# Mutating a nanobody against SirA

The target was the response regulator SirA from Shewanella.

Target sequence: MTFIDLTAYRCPLALVKLKLALKGLDDMERAQISLADAGSRRDVPRFLTKAQYQIQELRNDEQMLVLAVVKTANA

Starting nanobody, numbered sequentially along the chain: QVQLVESGGGLVQAGGSLRLSCAASGFISDFLLPAWFRRAPGKEREFVAAISSARGTTYYTDSVKGRFTISRDHAKNTVSLQMNSLRPEDTAVYYCARSPHGVVVTSEEEFDYWGQGTRVTVSA

The two are predicted to dock like this:
Amino acid sequence: MTFIDLTAYRCPLALVKLKLALKGLDDMERAQISLADAGSRRDVPRFLTKAQYQIQELRNDEQMLVLAVVKTANA
Amino acid sequence: QVQLVESGGGLVQAGGSLRLSCAASGFISDFLLPAWFRRAPGKEREFVAAISSARGTTYYTDSVKGRFTISRDHAKNTVSLQMNSLRPEDTAVYYCARSPHGVVVTSEEEFDYWGQGTRVTVSA
Repeated sequence: MTFIDLTAYRCPLALVKLKLALKGLDDMERAQISLADAGSRRDVPRFLTKAQYQIQELRNDEQMLVLAVVKTANA
Repeated sequence: QVQLVESGGGLVQAGGSLRLSCAASGFISDFLLPAWFRRAPGKEREFVAAISSARGTTYYTDSVKGRFTISRDHAKNTVSLQMNSLRPEDTAVYYCARSPHGVVVTSEEEFDYWGQGTRVTVSA
């Protein structure tokens, strides 16, 4: 399991760092993404959906959003 | 210059506990994301735990969840790993590490600063 911690960043920098981190994943590799900033919490799931990642919410409260994602060959 | 020194390793029977400590020195060391990695005999170094600087969020590899607790003391510039319910498969050299950018916290390539390691042996 790869853990990607973006809680210290806001978009657009959060998305830049996310894209670099996801580029390092192998096909079928799983990652967990942690987000805190309201903009990132809105924009990151939209990006992942548009890029056709499989997404599952693991935590969604006022303090954090945590997403599980799978990098697939169909992205 | 950042220097990291681990302590607290030793020999313990299965079911026992150990507390590892990592003292950091250097002006910027408090801004770095701390983690623990371990290398078991004949294996590659693997991620154990990390704690985020921004919100104190903790991350654990699955095999140690519920048994290990990472914590940070900013005043003493130390990071600890409380290891409970130890098992023989926890036998390894444990390394503390720090990363300046800390995004992929499970990737050892993200960590620029490493201690020398402390040996933990868990007997059956």

All structures and binding outcomes here were predicted by computation, and none was measured.

## S52->E/Y59->F

The first candidate changed two residues in the binder's CDR2 loop. S52 had hydrogen-bonded to target D5, while Y59 had rested against target F3 and D5 and hydrogen-bonded to D5 and S34. With S52->E/Y59->F, the modelled complex seemed far more loosely bound, and the starting design remained the current lead.

No reliable binding arrangement emerged. Glutamate may have repelled D5, and phenylalanine lacked tyrosine's hydroxyl, but this candidate could not separate the effects.

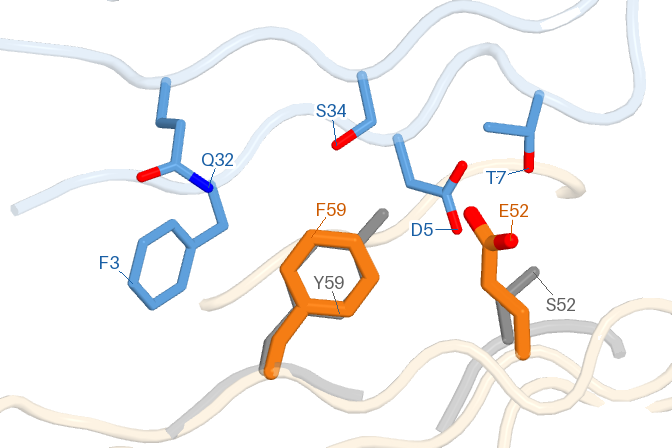
S52->E/Y59->F laid onto the earlier pose, with old side chains gray, new ones orange, and target F3, D5, T7, Q32 and S34 blue. Dashes in these pictures mark polar contacts in a single prediction; some don't hold up in repeat predictions, and the text doesn't count them.

## L32->H

Binder L32, in CDR1, had made no lasting target contact. In the L32->H variant, predicted recognition of the target improved over the current lead, and the mutation was kept.

Histidine only grazed target Y9, while binder V103 gained contact with target I4. The benefit may have come indirectly, through the way the loops settled.

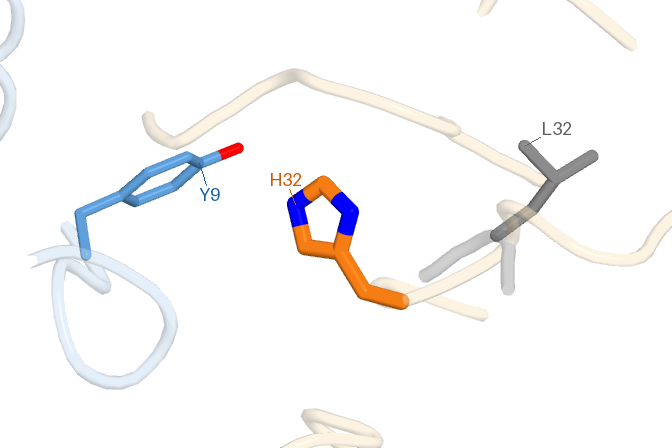
L32->H beside target Y9, with the old binder laid onto the new pose.

## V103->Y

In CDR3, V103 had nestled against target I4, L6, Y9 and K17, its backbone hydrogen-bonded to that of D5. The V103->Y mutant looked like a step backward in the prediction and was dropped.

Tyrosine kept most of these contacts and added a hydrogen bond to the K17 backbone, but lost Y9. Binder V104 also left target A21, and binder S52 lost a hydrogen bond it had made to target T7. The ring was probably too bulky to fit without disturbing its neighbors.

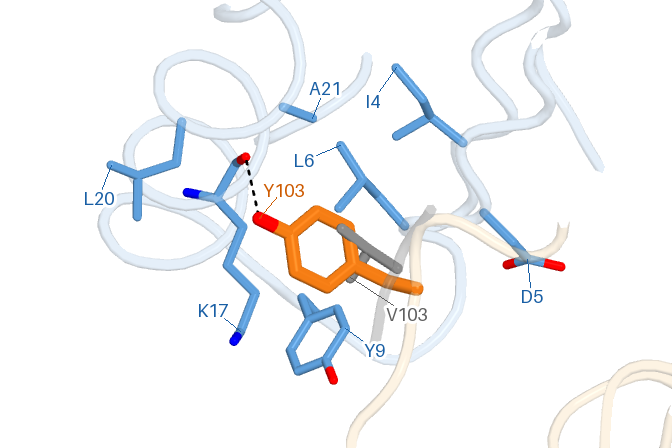
V103->Y among target I4, D5, L6, Y9, K17 and A21.

## V103->P/V104->T

This candidate replaced V103 together with its CDR3 neighbor V104, which had leaned on A21 in a target helix. Under V103->P/V104->T, predicted affinity went down, and the current lead stood.

P103 made no stable contact, T104 took over the backbone bond to D5 and the contact with Y9, and binder S52 lost its bond to target T7. Proline has no backbone NH to donate, which may have pushed the loop into a different alignment, although neither mutation was tested alone.

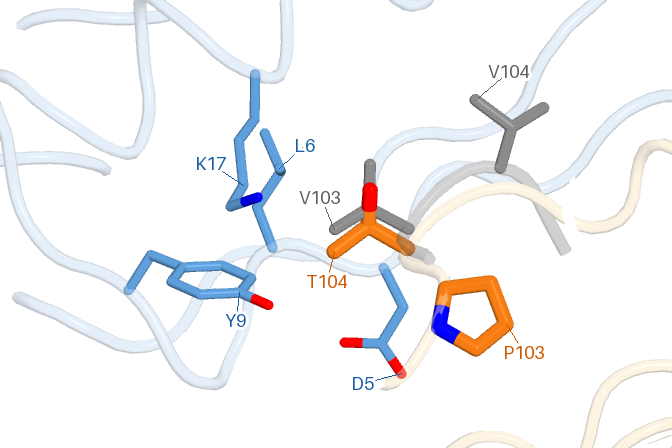
V103->P/V104->T near target D5, L6, Y9 and K17, with the old binder laid onto the new pose.

## V105->Y

V105 in CDR3 had lain against F3 in a target strand, with a hydrogen bond joining their backbones. Where V105->Y was made, the binder's computed affinity fell sharply, so valine stayed.

The variant could not be placed on the target with confidence. A large ring plausibly prevented the close approach that backbone pairing required.

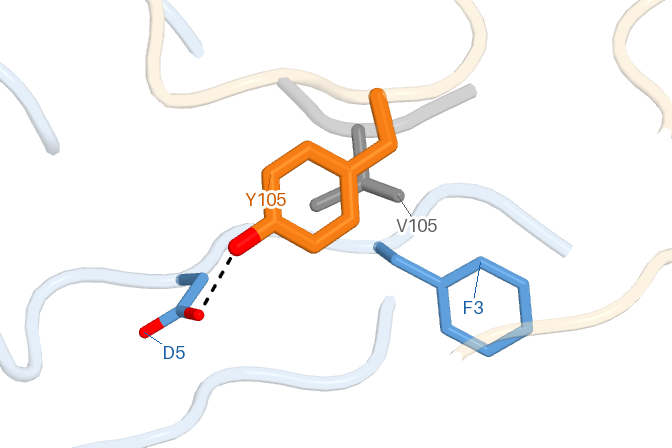
V105->Y beside target F3 and D5.

## V103->T

Threonine offered a similarly shaped but more polar replacement for V103, which had touched target I4, L6, Y9 and K17. For the V103->T variant, predicted affinity declined, and the mutation was discarded.

The backbone bond to D5 survived, but the I4 contact disappeared, as did the bond from binder S52 to target T7. Exchanging a methyl for a hydroxyl probably suited this largely nonpolar patch poorly.

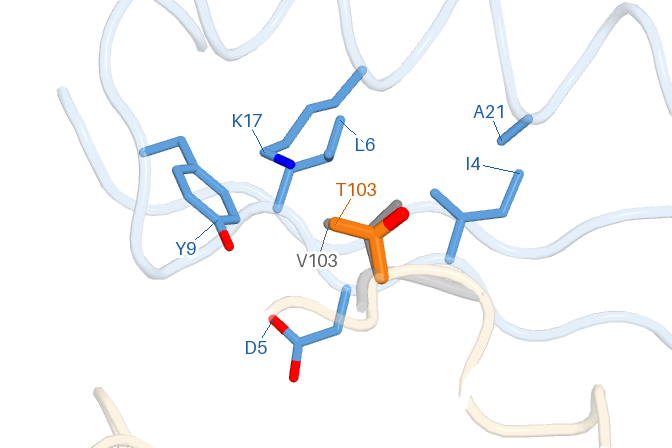
V103->T among target I4, D5, L6, Y9, K17 and A21.

## R55->H

R55 in CDR2 had rested on target loop residues T7 and A36. With R55->H, the modelled complex seemed about as tightly bound, and the current lead was unchanged.

Histidine touched the same residues, suggesting that arginine had contributed contact surface more than charge.

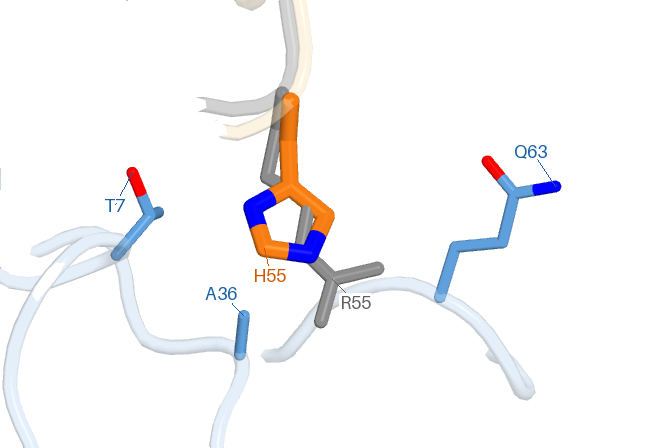
R55->H near target T7, A36 and Q63.

## L33->I

L33 in CDR1 had formed no persistent contact with the target. In the L33->I variant, predicted recognition was roughly equal to that of the current lead, which kept its leucine.

Isoleucine also stayed off the target, although binder F31 gained contact with target A8. A conservative exchange outside the interface apparently mattered little.

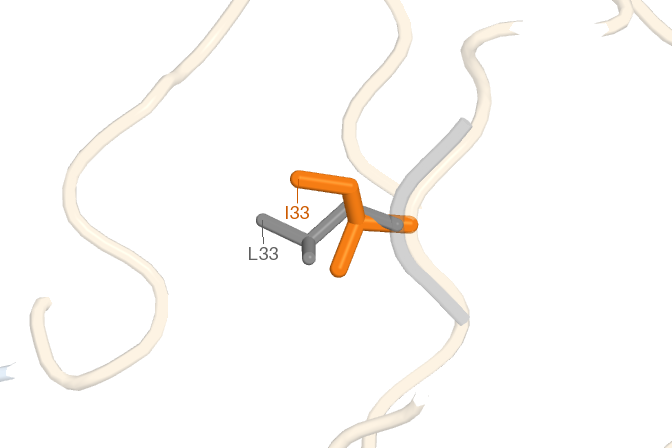
L33->I, with no target residue close enough to draw.

## Y59->W/V105->A

Binder Y59 and V105 had both touched target F3, and Y59 had also hydrogen-bonded to D5 and S34. The Y59->W/V105->A mutant looked like a large step backward in the prediction and was set aside.

No trustworthy pose was found. Tryptophan probably could not reproduce the hydroxyl's bonds, and alanine offered F3 less surface, so either or both could have been responsible.

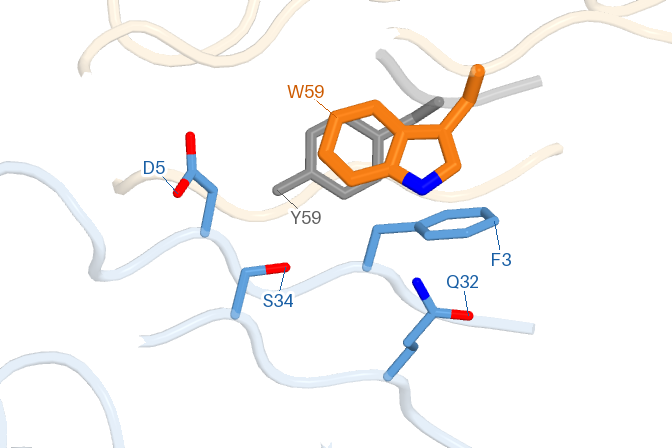
Y59->W near target F3, D5, Q32 and S34.

## V104->L

This mutation lengthened the CDR3 side chain that had met target A21. Under V104->L, expected affinity went down steeply, and valine was retained.

Leucine instead lay against target D5 and bonded to its backbone. In CDR2, S52 lost its bond to target T7, and T57 lost contact with target M64. The longer side chain may have fitted poorly beside the helix, displacing the binder.

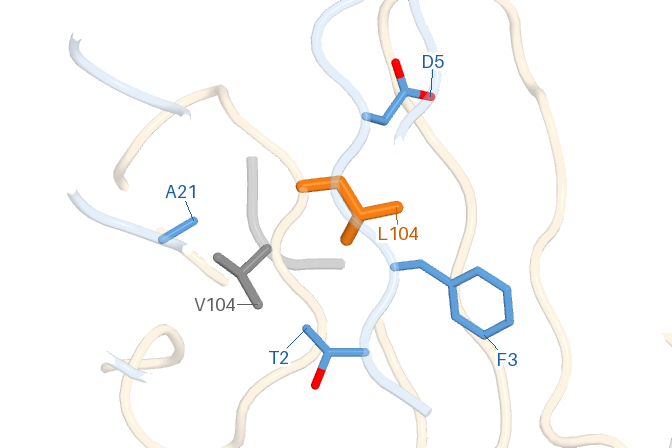
V104->L with target T2, F3, D5 and A21.

## Y59->F

This candidate removed only the hydroxyl of binder Y59, which had hydrogen-bonded to target D5 and S34. Where Y59->F was made, predicted affinity dropped far below that of the current lead, so tyrosine stayed.

The ring still covered F3 and D5, but the hydrogen bonds vanished, and binder V103 lost target I4. The hydroxyl therefore appeared to be an anchor, and its removal might alone have explained the first candidate's result.

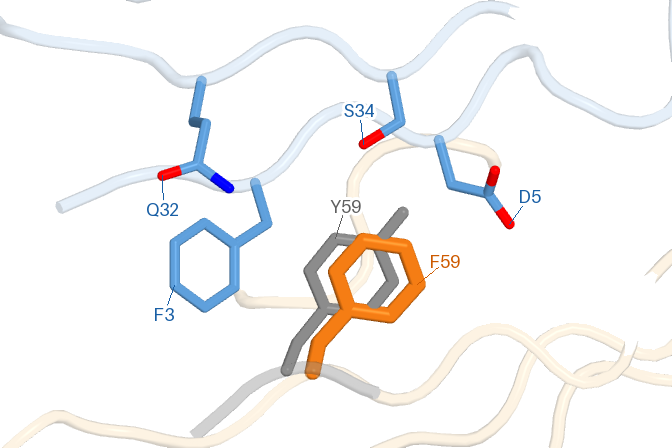
Y59->F near target F3, D5, Q32 and S34.

## A54->Y

A54 in CDR2 had touched target A8. For the A54->Y variant, computed affinity held about steady, and the mutation was not adopted.

Tyrosine contacted A8 without finding another partner, so its extra bulk probably faced solvent.

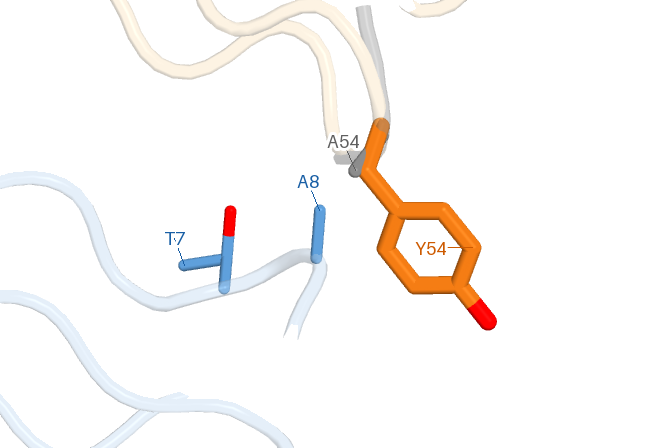
A54->Y beside target T7 and A8.

## S52->N/T106->I

Binder S52 had hydrogen-bonded to target D5 and T7. T106 in CDR3 had touched target T2 and F3 and bonded to the F3 backbone. With S52->N/T106->I, the modelled complex seemed more tightly bound, and both mutations joined L32->H in the current lead.

N52 kept serine's partners, while I106 lay against F3 and paired with it backbone to backbone. The binder shifted: V104 took over the D5 backbone bond from V103 and reached target L6 and Y9, while binder V103 lost target I4 and binder A54 lost target A8. This new alignment may have helped, but neither mutation could be credited alone.

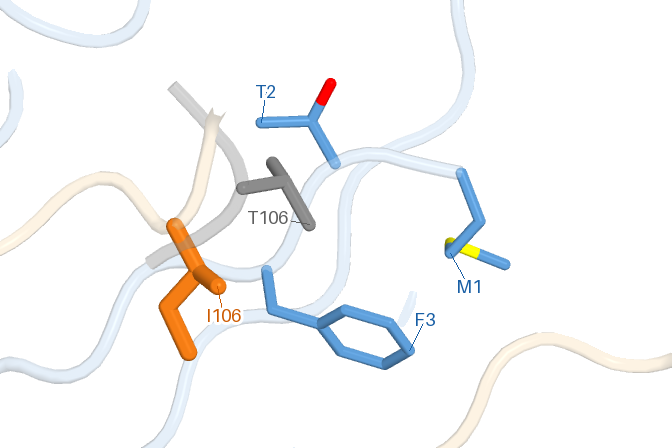
T106->I beside target M1, T2 and F3.

## G102->A

G102 in CDR3 had only brushed target Y9. In the G102->A variant, predicted recognition was poorer than in the current lead, and glycine remained.

Alanine's contact with Y9 was similarly faint, and a salt bridge appeared between binder D62 and target R30. These contacts did not explain the decline; perhaps the loop needed glycine's backbone freedom.

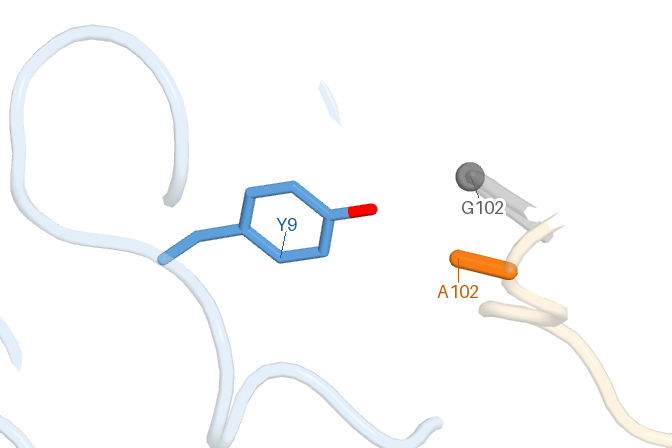
G102->A beside target Y9.

## I106->N

The recently introduced I106 had contacted target F3 and paired with its backbone. The I106->N mutant looked like an improvement in the prediction and became the current lead.

Asparagine hydrogen-bonded to the backbones of target M1 and F3 and touched T2 and F3. The pose moved again, returning the D5 backbone bond and L6 contact from binder V104 to V103. Binder H101 gained a backbone hydrogen bond to target Y9, while binder T57 eased away from target M64. A polar amide probably suited the exposed backbone at the start of the target chain better than a hydrocarbon did.

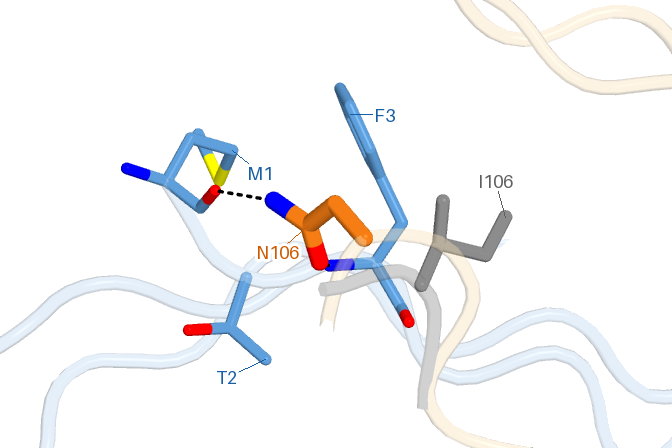
I106->N beside target M1, T2 and F3.

## N52->S/T57->S/N106->D/F111->Y

In CDR2, N52 had bonded to target D5 and T7, and T57 had skimmed target M64. In CDR3, N106 had bonded to target M1 and F3, while F111 had no regular target partner. Under these four mutations, predicted affinity went down, and none was kept.

S52 preserved the bonds, S57 met M64, and Y111 stayed off the target. Binder A54 and R55 gained target A8 and A36, respectively, but D106 lost the bond to M1. Aspartate's side chain cannot donate a hydrogen bond as asparagine's can, a plausible cause that this combination did not isolate.

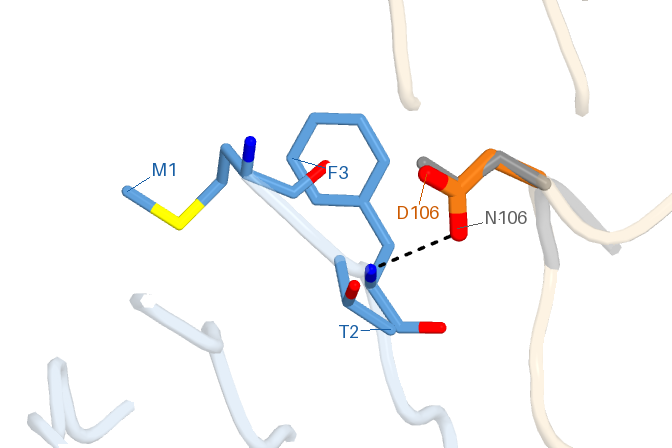
N106->D beside target M1, T2 and F3.

## P34->D

P34 in CDR1 had made no stable target contact. Where P34->D was made, computed affinity was essentially preserved, and the current lead stood.

Aspartate found no target partner either. Binder F31 and R55 gained contact with target A8 and A36, respectively, apparently to little effect.

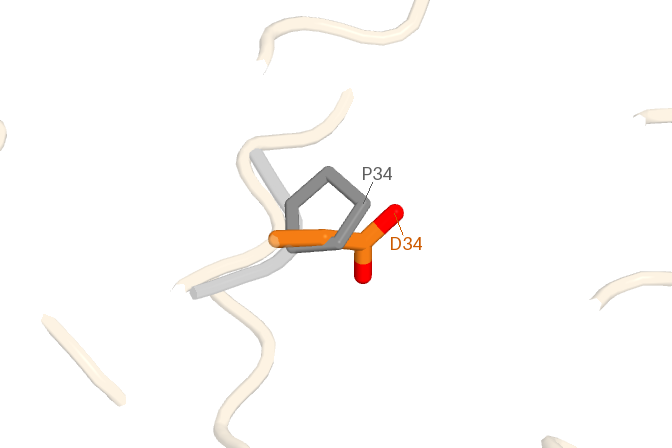
P34->D, with no target residue near enough to show.

## I28->T/F31->H/P34->D/F111->Y

None of I28, F31 and P34 in CDR1, or F111 in CDR3, had consistently touched the target in the current lead. For this four-mutation variant, predicted affinity improved, and all four were carried forward.

Only H31 among them reached the target, at A8. Binder R55 also regained target A36, and binder V103 regained target I4. Because P34->D alone had produced similar A8 and A36 contacts without benefit, those seemed an incomplete explanation. The mutations may have jointly adjusted the loops.

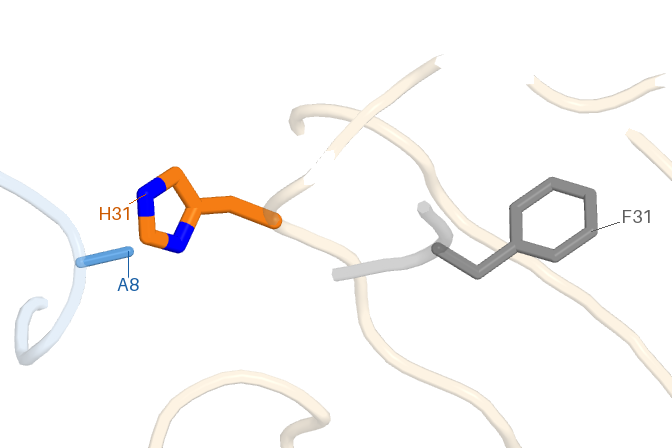
F31->H beside target A8, with the old binder laid onto the new pose.

## What SirA wanted from a binder

The best design carried I28->T/F31->H/L32->H/P34->D/S52->N/T106->N/F111->Y. It had a confidently modelled interface and was predicted to bind far better than the start.

Final sequence: QVQLVESGGGLVQAGGSLRLSCAASGFTSDHHLDAWFRRAPGKEREFVAAINSARGTTYYTDSVKGRFTISRDHAKNTVSLQMNSLRPEDTAVYYCARSPHGVVVNSEEEYDYWGQGTRVTVSA

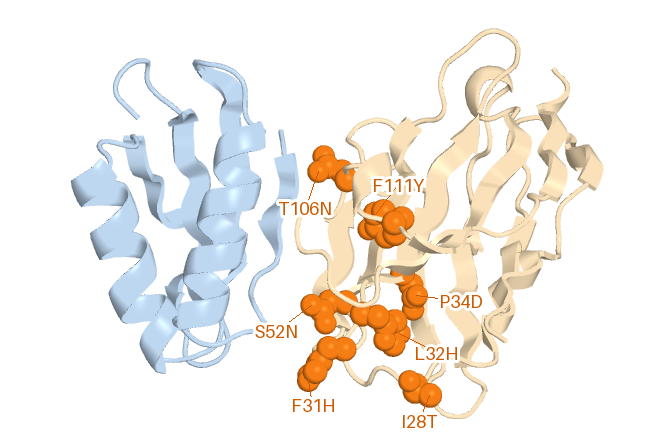
The final complex, with the target pale blue, the binder pale orange and side chains differing from the start as orange spheres.

The predictions favored a CDR3 that paired its backbone with target F3 and D5. Compact, nonpolar valines suited binder positions 103 to 105, with glycine at 102 and asparagine at 106 to reach the target's terminal backbone. In CDR2, they favored tyrosine at 59, its hydroxyl bonded to target D5 and S34, and a small, neutral hydrogen-bonding residue at 52. Histidine was preferred to leucine at 32, while positions 33, 34, 54 and 55 tolerated the replacements tried.

The predictions argued against enlarging those valines, putting threonine at 103 or removing the Y59 hydroxyl. Proline at 103 and acidic residues at 52 or 106 also looked best avoided, although each was tested only alongside other mutations.